# Side-chain choices for a minibinder against a winged helix protein

The target was a winged helix DNA-binding protein from Actinomycetota, possibly just one domain of it: MSDADRHPLADLDETVHQRARLGILAVLVEHEEADFTRLKRALGLTDGNLGRHLEVLVDAGHVELRKGSDGRRARTWARITPQGERALAAEVDLLRRLLRLSDPPRPAEPSHTRGEHR

The starting design was a 69-residue minibinder: SPEFEFTARVWDSAMSGWRRAAAAGTPRALRRFVRSAQRSIRRLRRAGGSRRDRRAAIILEIVLLIAEA

Backbone model:
Amino acid sequence: MSDADRHPLADLDETVHQRARLGILAVLVEHEEADFTRLKRALGLTDGNLGRHLEVLVDAGHVELRKGSDGRRARTWARITPQGERALAAEVDLLRRLLRLSDPPRPAEPSHTRGEHR
Amino acid sequence: SPEFEFTARVWDSAMSGWRRAAAAGTPRALRRFVRSAQRSIRRLRRAGGSRRDRRAAIILEIVLLIAEA
């Protein structure tokens, strides 16, 4: 049962700007590729949640899956595509611009006009 | 790999900070989290920083995207 309802919605890129999907892309951009089990552990997701989010990213062309068989068990590997790297980089770049443009107001200077006495 | 484990630890630490701010549920708590992350990113991106510092900065930036949502 989820304590946090729906993650606050991203207003920029709906496919990328979602908590779990941002996490998936973050790990993959730093490590190029990871298998399903490692992603699940790193991100604290359930099998179903990870699978559904990977599907969304695959449909968008941001992630590719491949099945491997390294020995006795099947593995699913996820890899970020160049398109996915660009999509993530664009979101990060917009955040950087927003932070610069919204430079915190020069200290919350006191609005001290409430009945002050001189 | 040790680098993957480092990435996982940075992610877990940053997300824990975000979850605490989100649990508080106030704009003030969220702003405090964002400001703290911004300061950390600046430190991690200073000249002479290591490769791990740069990776940690990128992870924090992505967590800030989550906080903006």

The site was mostly helical, with a hydrophobic surface of target Leu22, Ala26, Leu88, Val92 and Leu95 bordered by His17, Arg19, Glu30 and Arg96. Binder helix 3 covered that surface, helix 1 ran from target Val27, His31 and Ala42 toward Arg19, and helix 2 reached target Leu99.

All complexes were modeled, and their binding outcomes predicted rather than measured. Each candidate was made from, and compared with, the best design so far, called the parent.

## Helix 3 and the ends of helix 1

With Trp18Leu/Ala69Ser, predicted affinity fell. Binder Trp18 had only grazed target Arg19, while the terminal Ala69 had rested against target His17. The candidate could not be placed reliably, and those modest contacts do not explain why.

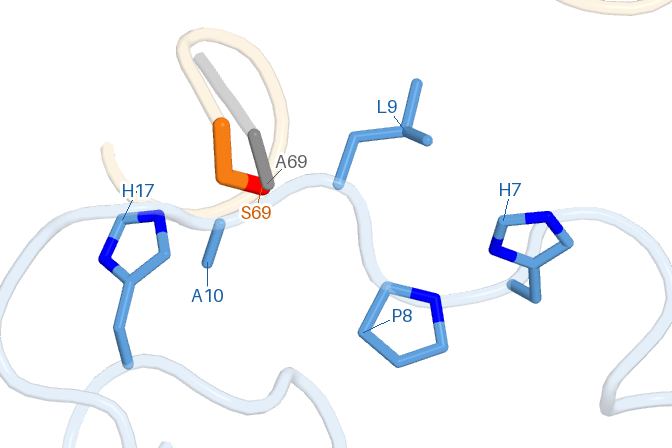
Ala69Ser near target Leu9 and His17, with the old side chain gray, the new one orange and target residues blue. Each close-up shows one of several predicted models, with close polar atoms joined by dashes; some don't hold up in repeat predictions, and the text doesn't count them.

Ile62Tyr/Leu64Ala was disfavored by the calculation. In helix 3, Ile62 had met target Leu22, Ala26 and Leu88, and Leu64 had met target Leu95. No dependable complex emerged; tyrosine may have crowded its site, or alanine may have surrendered useful hydrophobic surface.

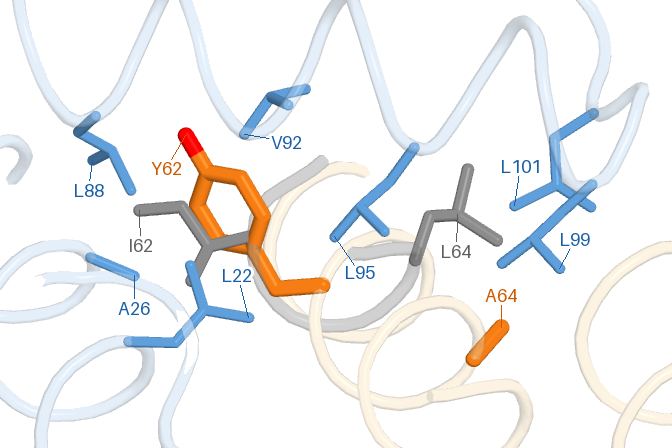
Ile62Tyr/Leu64Ala with target Leu22, Ala26, Leu88 and Leu95.

Ile66Tyr/Ala69Tyr was expected to reduce affinity. Binder Ile66 had lain against target Arg19 and Leu22, and Ala69 against target His17. Large rings may not fit at this end of the binder, although their placement remained uncertain.

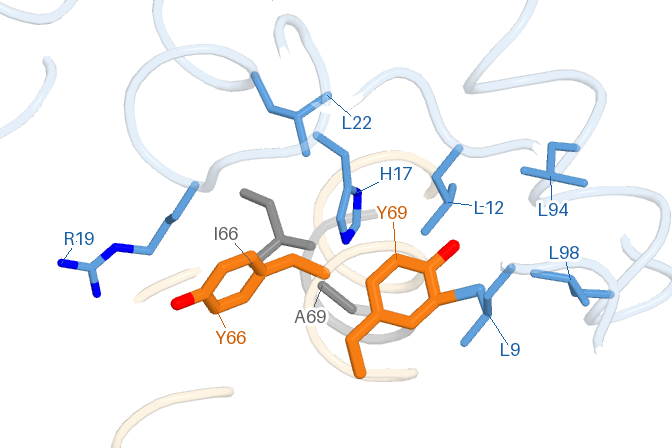
Ile66Tyr/Ala69Tyr with target His17, Arg19 and Leu22.

Phe4Ile/Leu65Pro was inferior by the score and gave no trustworthy arrangement. In helix 1, Phe4 had spanned target Val27, His31, Arg38 and Ala42. In helix 3, Leu65 had nestled among target His17, Leu22, Glu91, Val92 and Leu95, with a backbone hydrogen bond to His17. Proline probably distorted that helix, but losing the phenyl ring could also have mattered.

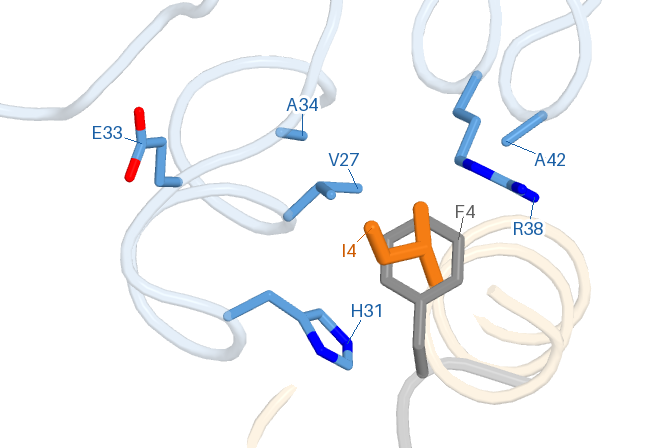
Phe4Ile with target Val27, His31, Arg38 and Ala42.

With Ser1Asp/Ile62Val, predicted affinity rose sharply, and this candidate became the parent. Binder residue 1 stayed at the fringe of target Arg38. Val62, one carbon smaller, retained target Leu22 and Ala26 but released Leu88. Binder Arg55 gained a hydrogen bond to the backbone of target Glu30, and binder Ile58 settled against that glutamate, while Ile66 left target Leu22. Valine may have let helix 3 seat better, though neither edit was tested alone.

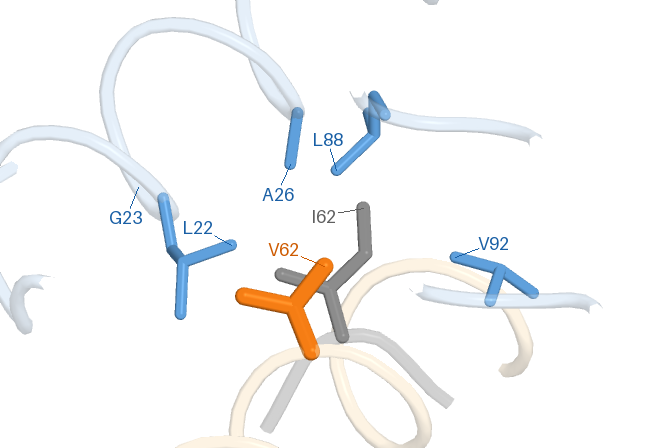
Ile62Val with target Leu22, Ala26 and Leu88.

## The rim around target Arg19 and Glu30

Asp12Gln/Arg19Glu, both in helix 1, was favored by the calculation and carried forward. Binder Asp12 had lacked a steady partner, whereas the longer glutamine hydrogen-bonded to the backbone of target Arg41 and Ala42. Binder Arg19 had faced the target's own Arg19, and glutamate turned that like-charge pairing into a salt bridge. Binder Ile59 also reached target Ala26, and Ile66 regained target Leu22. Either edit could explain the gain.

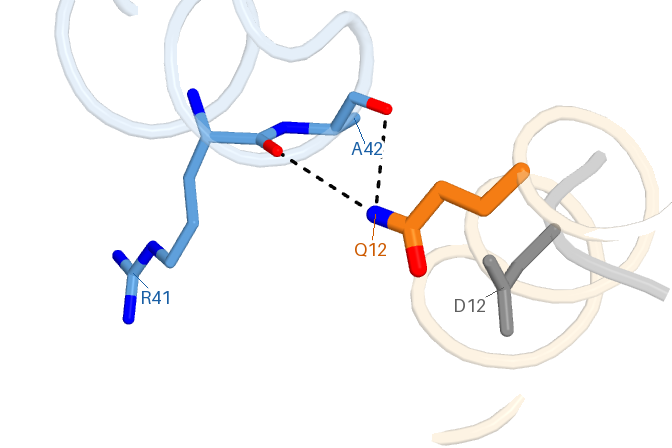
Asp12Gln with target Arg41 and Ala42.

Ala22Glu/Ile58Phe was expected to enhance affinity and became the parent. In helix 1, Glu22 formed a salt bridge with target Arg19 where alanine had made no lasting contact. In helix 3, Ile58 had only skimmed target Glu30, but phenylalanine covered Ala26, Val29, Glu30 and Leu88, plausibly burying more nonpolar surface. Binder Leu64 also picked up target Leu99. The two edits' contributions could not be separated.

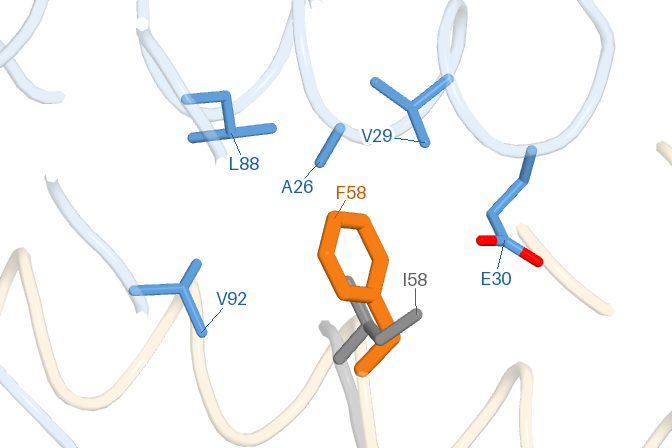
Ile58Phe with target Ala26, Val29, Glu30 and Leu88.

## The hydrophobic center and its flanks

For Trp11Asn/Leu65Tyr, predicted affinity decreased steeply. Trp11 in helix 1 had covered target Gly23 and Leu43, a surface that small, polar asparagine would struggle to bury. Tyrosine may also have overfilled the space binder Leu65 occupied between target Leu22 and Leu95. Without a reliable model, both explanations remained conjecture.

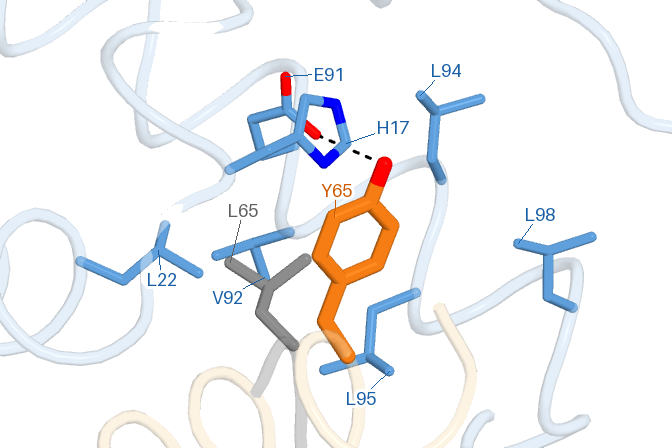
Leu65Tyr with target His17, Leu22, Glu91 and Leu95.

Glu61Trp/Leu65Phe was strongly disfavored by the calculation. In helix 3, Glu61 had lain along target Val92 and Leu95 and formed a salt bridge with Arg96. Tryptophan kept Val92 and reached target Leu101 and the Ser102 backbone, but gave up that bridge. Binder Phe65 lacked leucine's contacts with target His17 and Val92, and binder Glu19 and Gln38 lost their partners too. The new contacts apparently could not compensate.

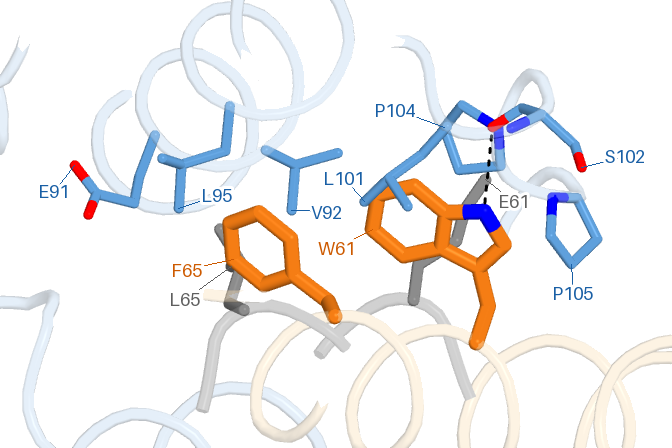
Glu61Trp/Leu65Phe with target Val92, Leu95, Leu101 and Ser102.

Val62Gln/Glu68Tyr left predicted affinity about level, so the parent stayed. Binder Gln62 kept target Ala26 and exchanged Leu22 for Leu88. Near the end of helix 3, Tyr68 added target Leu95 to the existing Leu98 contact. Losses elsewhere, including the binder Glu19 salt bridge, may have offset any benefit.

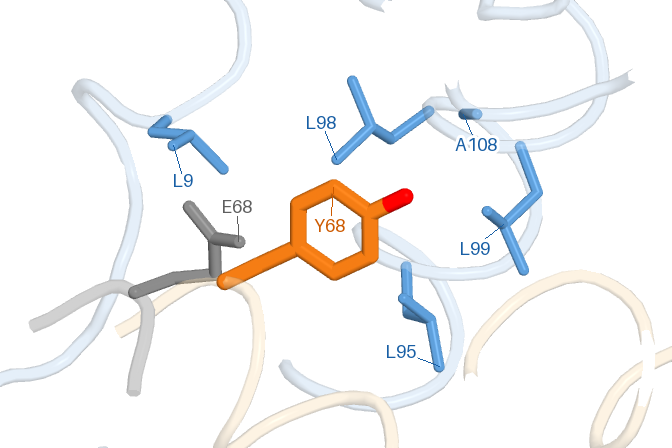
Glu68Tyr with target Leu95 and Leu98.

Phe4Thr/Glu61Leu was far inferior by the score, and its binding geometry was unresolved. Threonine could hardly match the reach of binder Phe4 across target Val27, His31, Ala34, Arg38 and Ala42, and leucine has no charge to pair with target Arg96. Either loss might have been responsible.

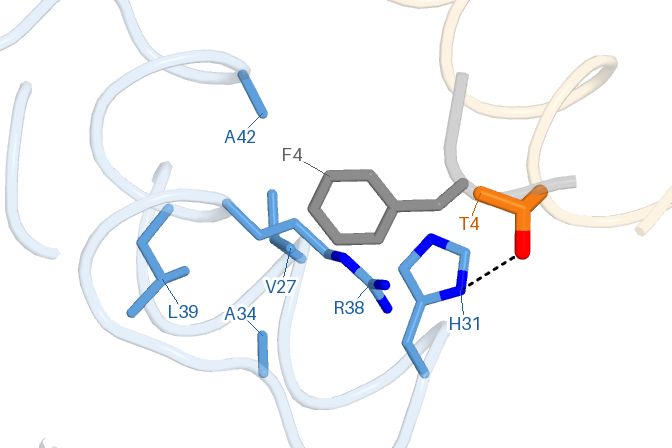
Phe4Thr with target Val27, His31, Ala34, Arg38 and Ala42.

After Asp1Leu/Met15Tyr, predicted affinity was essentially unchanged, and neither edit was kept. Binder Leu1 leaned more fully on target Arg38, while Tyr15 in helix 1 met target Arg19 as methionine had. Binder Glu19 and Glu22 both lost their salt bridges, suggesting that these were dispensable or that the new packing made up for them.

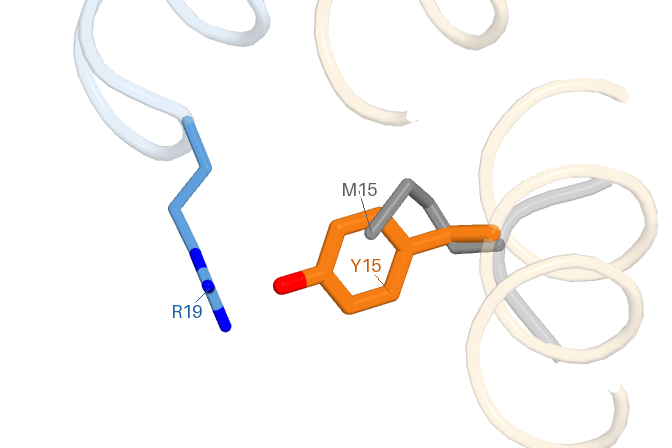
Met15Tyr with target Arg19.

Phe58Trp/Leu64Tyr was expected to reduce affinity greatly. Both positions kept their target neighbors: Ala26, Val29, Glu30 and Leu88 for residue 58, and Leu95 and Leu99 for residue 64. However, binder Glu61 left target Val92, and Leu65 lost its backbone hydrogen bond to target His17. The larger rings may have shifted helix 3.

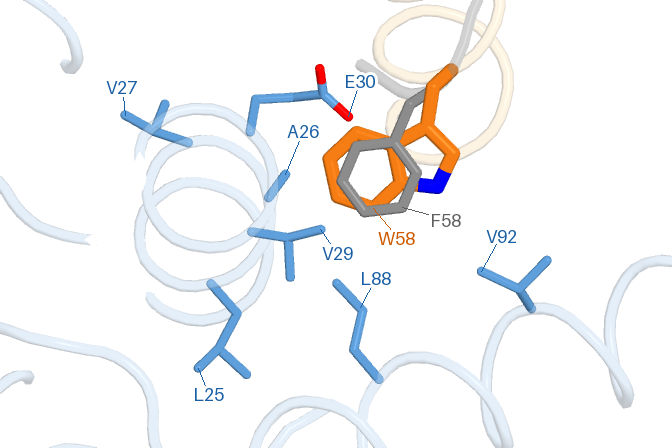
Phe58Trp with target Ala26, Val29, Glu30 and Leu88.

## Polar partners and the space beside target His17

With Trp18Glu/Leu65His, predicted affinity decreased. Binder Glu18 turned a glancing contact with target Arg19 into a salt bridge, but neighboring Glu19 lost its own. Binder His65 hydrogen-bonded to target His17 and Glu91 while losing Val92. Those bonds may not have repaid the cost of burying a polar ring in place of leucine.

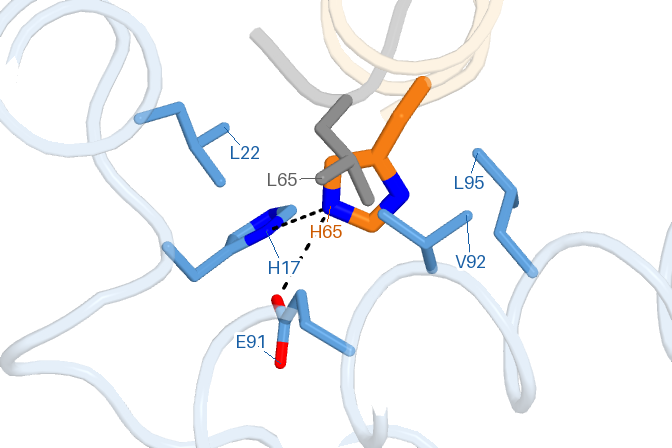
Leu65His with target His17, Glu91 and Val92.

Arg42Glu/Arg45Phe, in helix 2, was comparable to the parent by the score and was not retained. Binder Arg42 had paired with target Asp103, while Arg45 had sat near the like-charged target Arg96. Neither replacement engaged the target steadily, so removing an attraction and a repulsion may have canceled out.

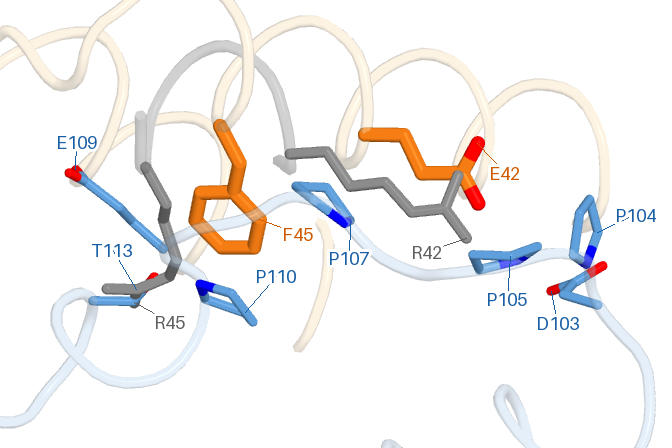
Arg42Glu/Arg45Phe with target Asp103, Pro104 and Pro105.

For Arg55His/Glu61Met, predicted affinity fell sharply. In helix 3, His55 still touched and hydrogen-bonded to target Glu30, but lacked arginine's salt bridge. Binder Met61 kept target Val92 while losing Leu95 and the Arg96 bridge. Removing both charge pairs was the likely cost.

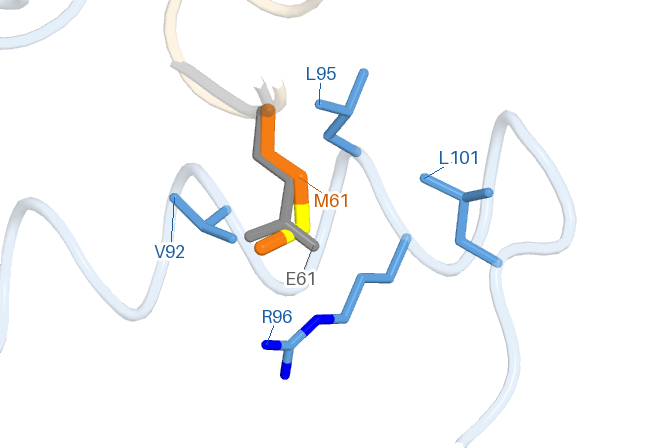
Glu61Met with target Val92, Leu95 and Arg96.

Glu3Ser/Leu65Ile was neither favored nor disfavored by the calculation, and the parent stood. Residue 3 in helix 1 remained marginal to target His31. Binder Ile65 lost target His17, hydrogen bond included, but retained Leu22, Glu91, Val92 and Leu95, suggesting that aliphatic fit mattered more than that bond.

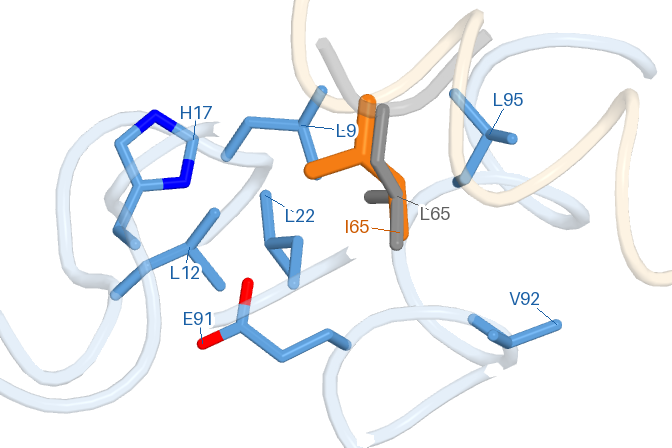
Leu65Ile with target His17, Leu22, Val92 and Leu95.

## The whole interface

The best design, far superior to the start by the score and confidently modeled, carried Ser1Asp/Asp12Gln/Arg19Glu/Ala22Glu/Ile58Phe/Ile62Val: DPEFEFTARVWQSAMSGWERAEAAGTPRALRRFVRSAQRSIRRLRRAGGSRRDRRAAFILEVVLLIAEA

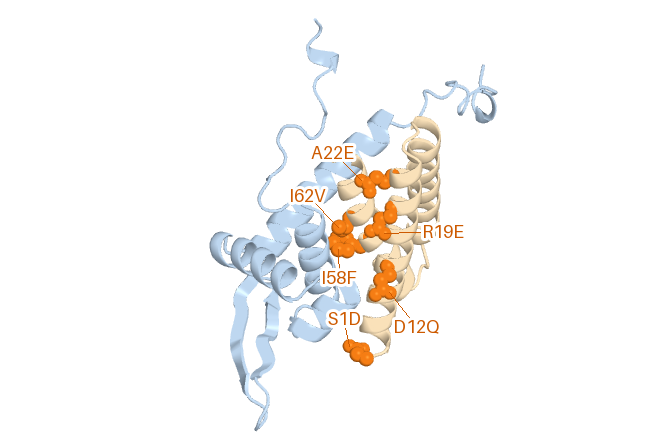
The final complex, with the target pale blue, the binder pale orange and side chains differing from the start as orange spheres.

The predictions favored a closely fitted hydrophobic face on binder helix 3: phenylalanine at 58, compact valine at 62, leucine at 64, and leucine or isoleucine at 65. Glutamine at 62 was tolerated alongside Tyr68. They also favored keeping Arg55 and Glu61 opposite target Glu30 and Arg96; every candidate that replaced Glu61 fared much worse.

On helix 1, the preferred pattern was aromatic Phe4 and Trp11, a hydrogen-bond donor at 12, and acidic residues at 19 and 22 facing target Arg19, although those salt bridges appeared replaceable. Binder positions 1, 3, 15, 42 and 45 accepted the changes tried.

Because edits came in pairs, these preferences are inferences. Together, they argue against proline or aromatic rings at binder position 65, bulkier rings at 58, tyrosine at 62, 64 or 66, shrinking Phe4 or Trp11, removing the charge at 61, and placing a positive charge opposite target Arg19.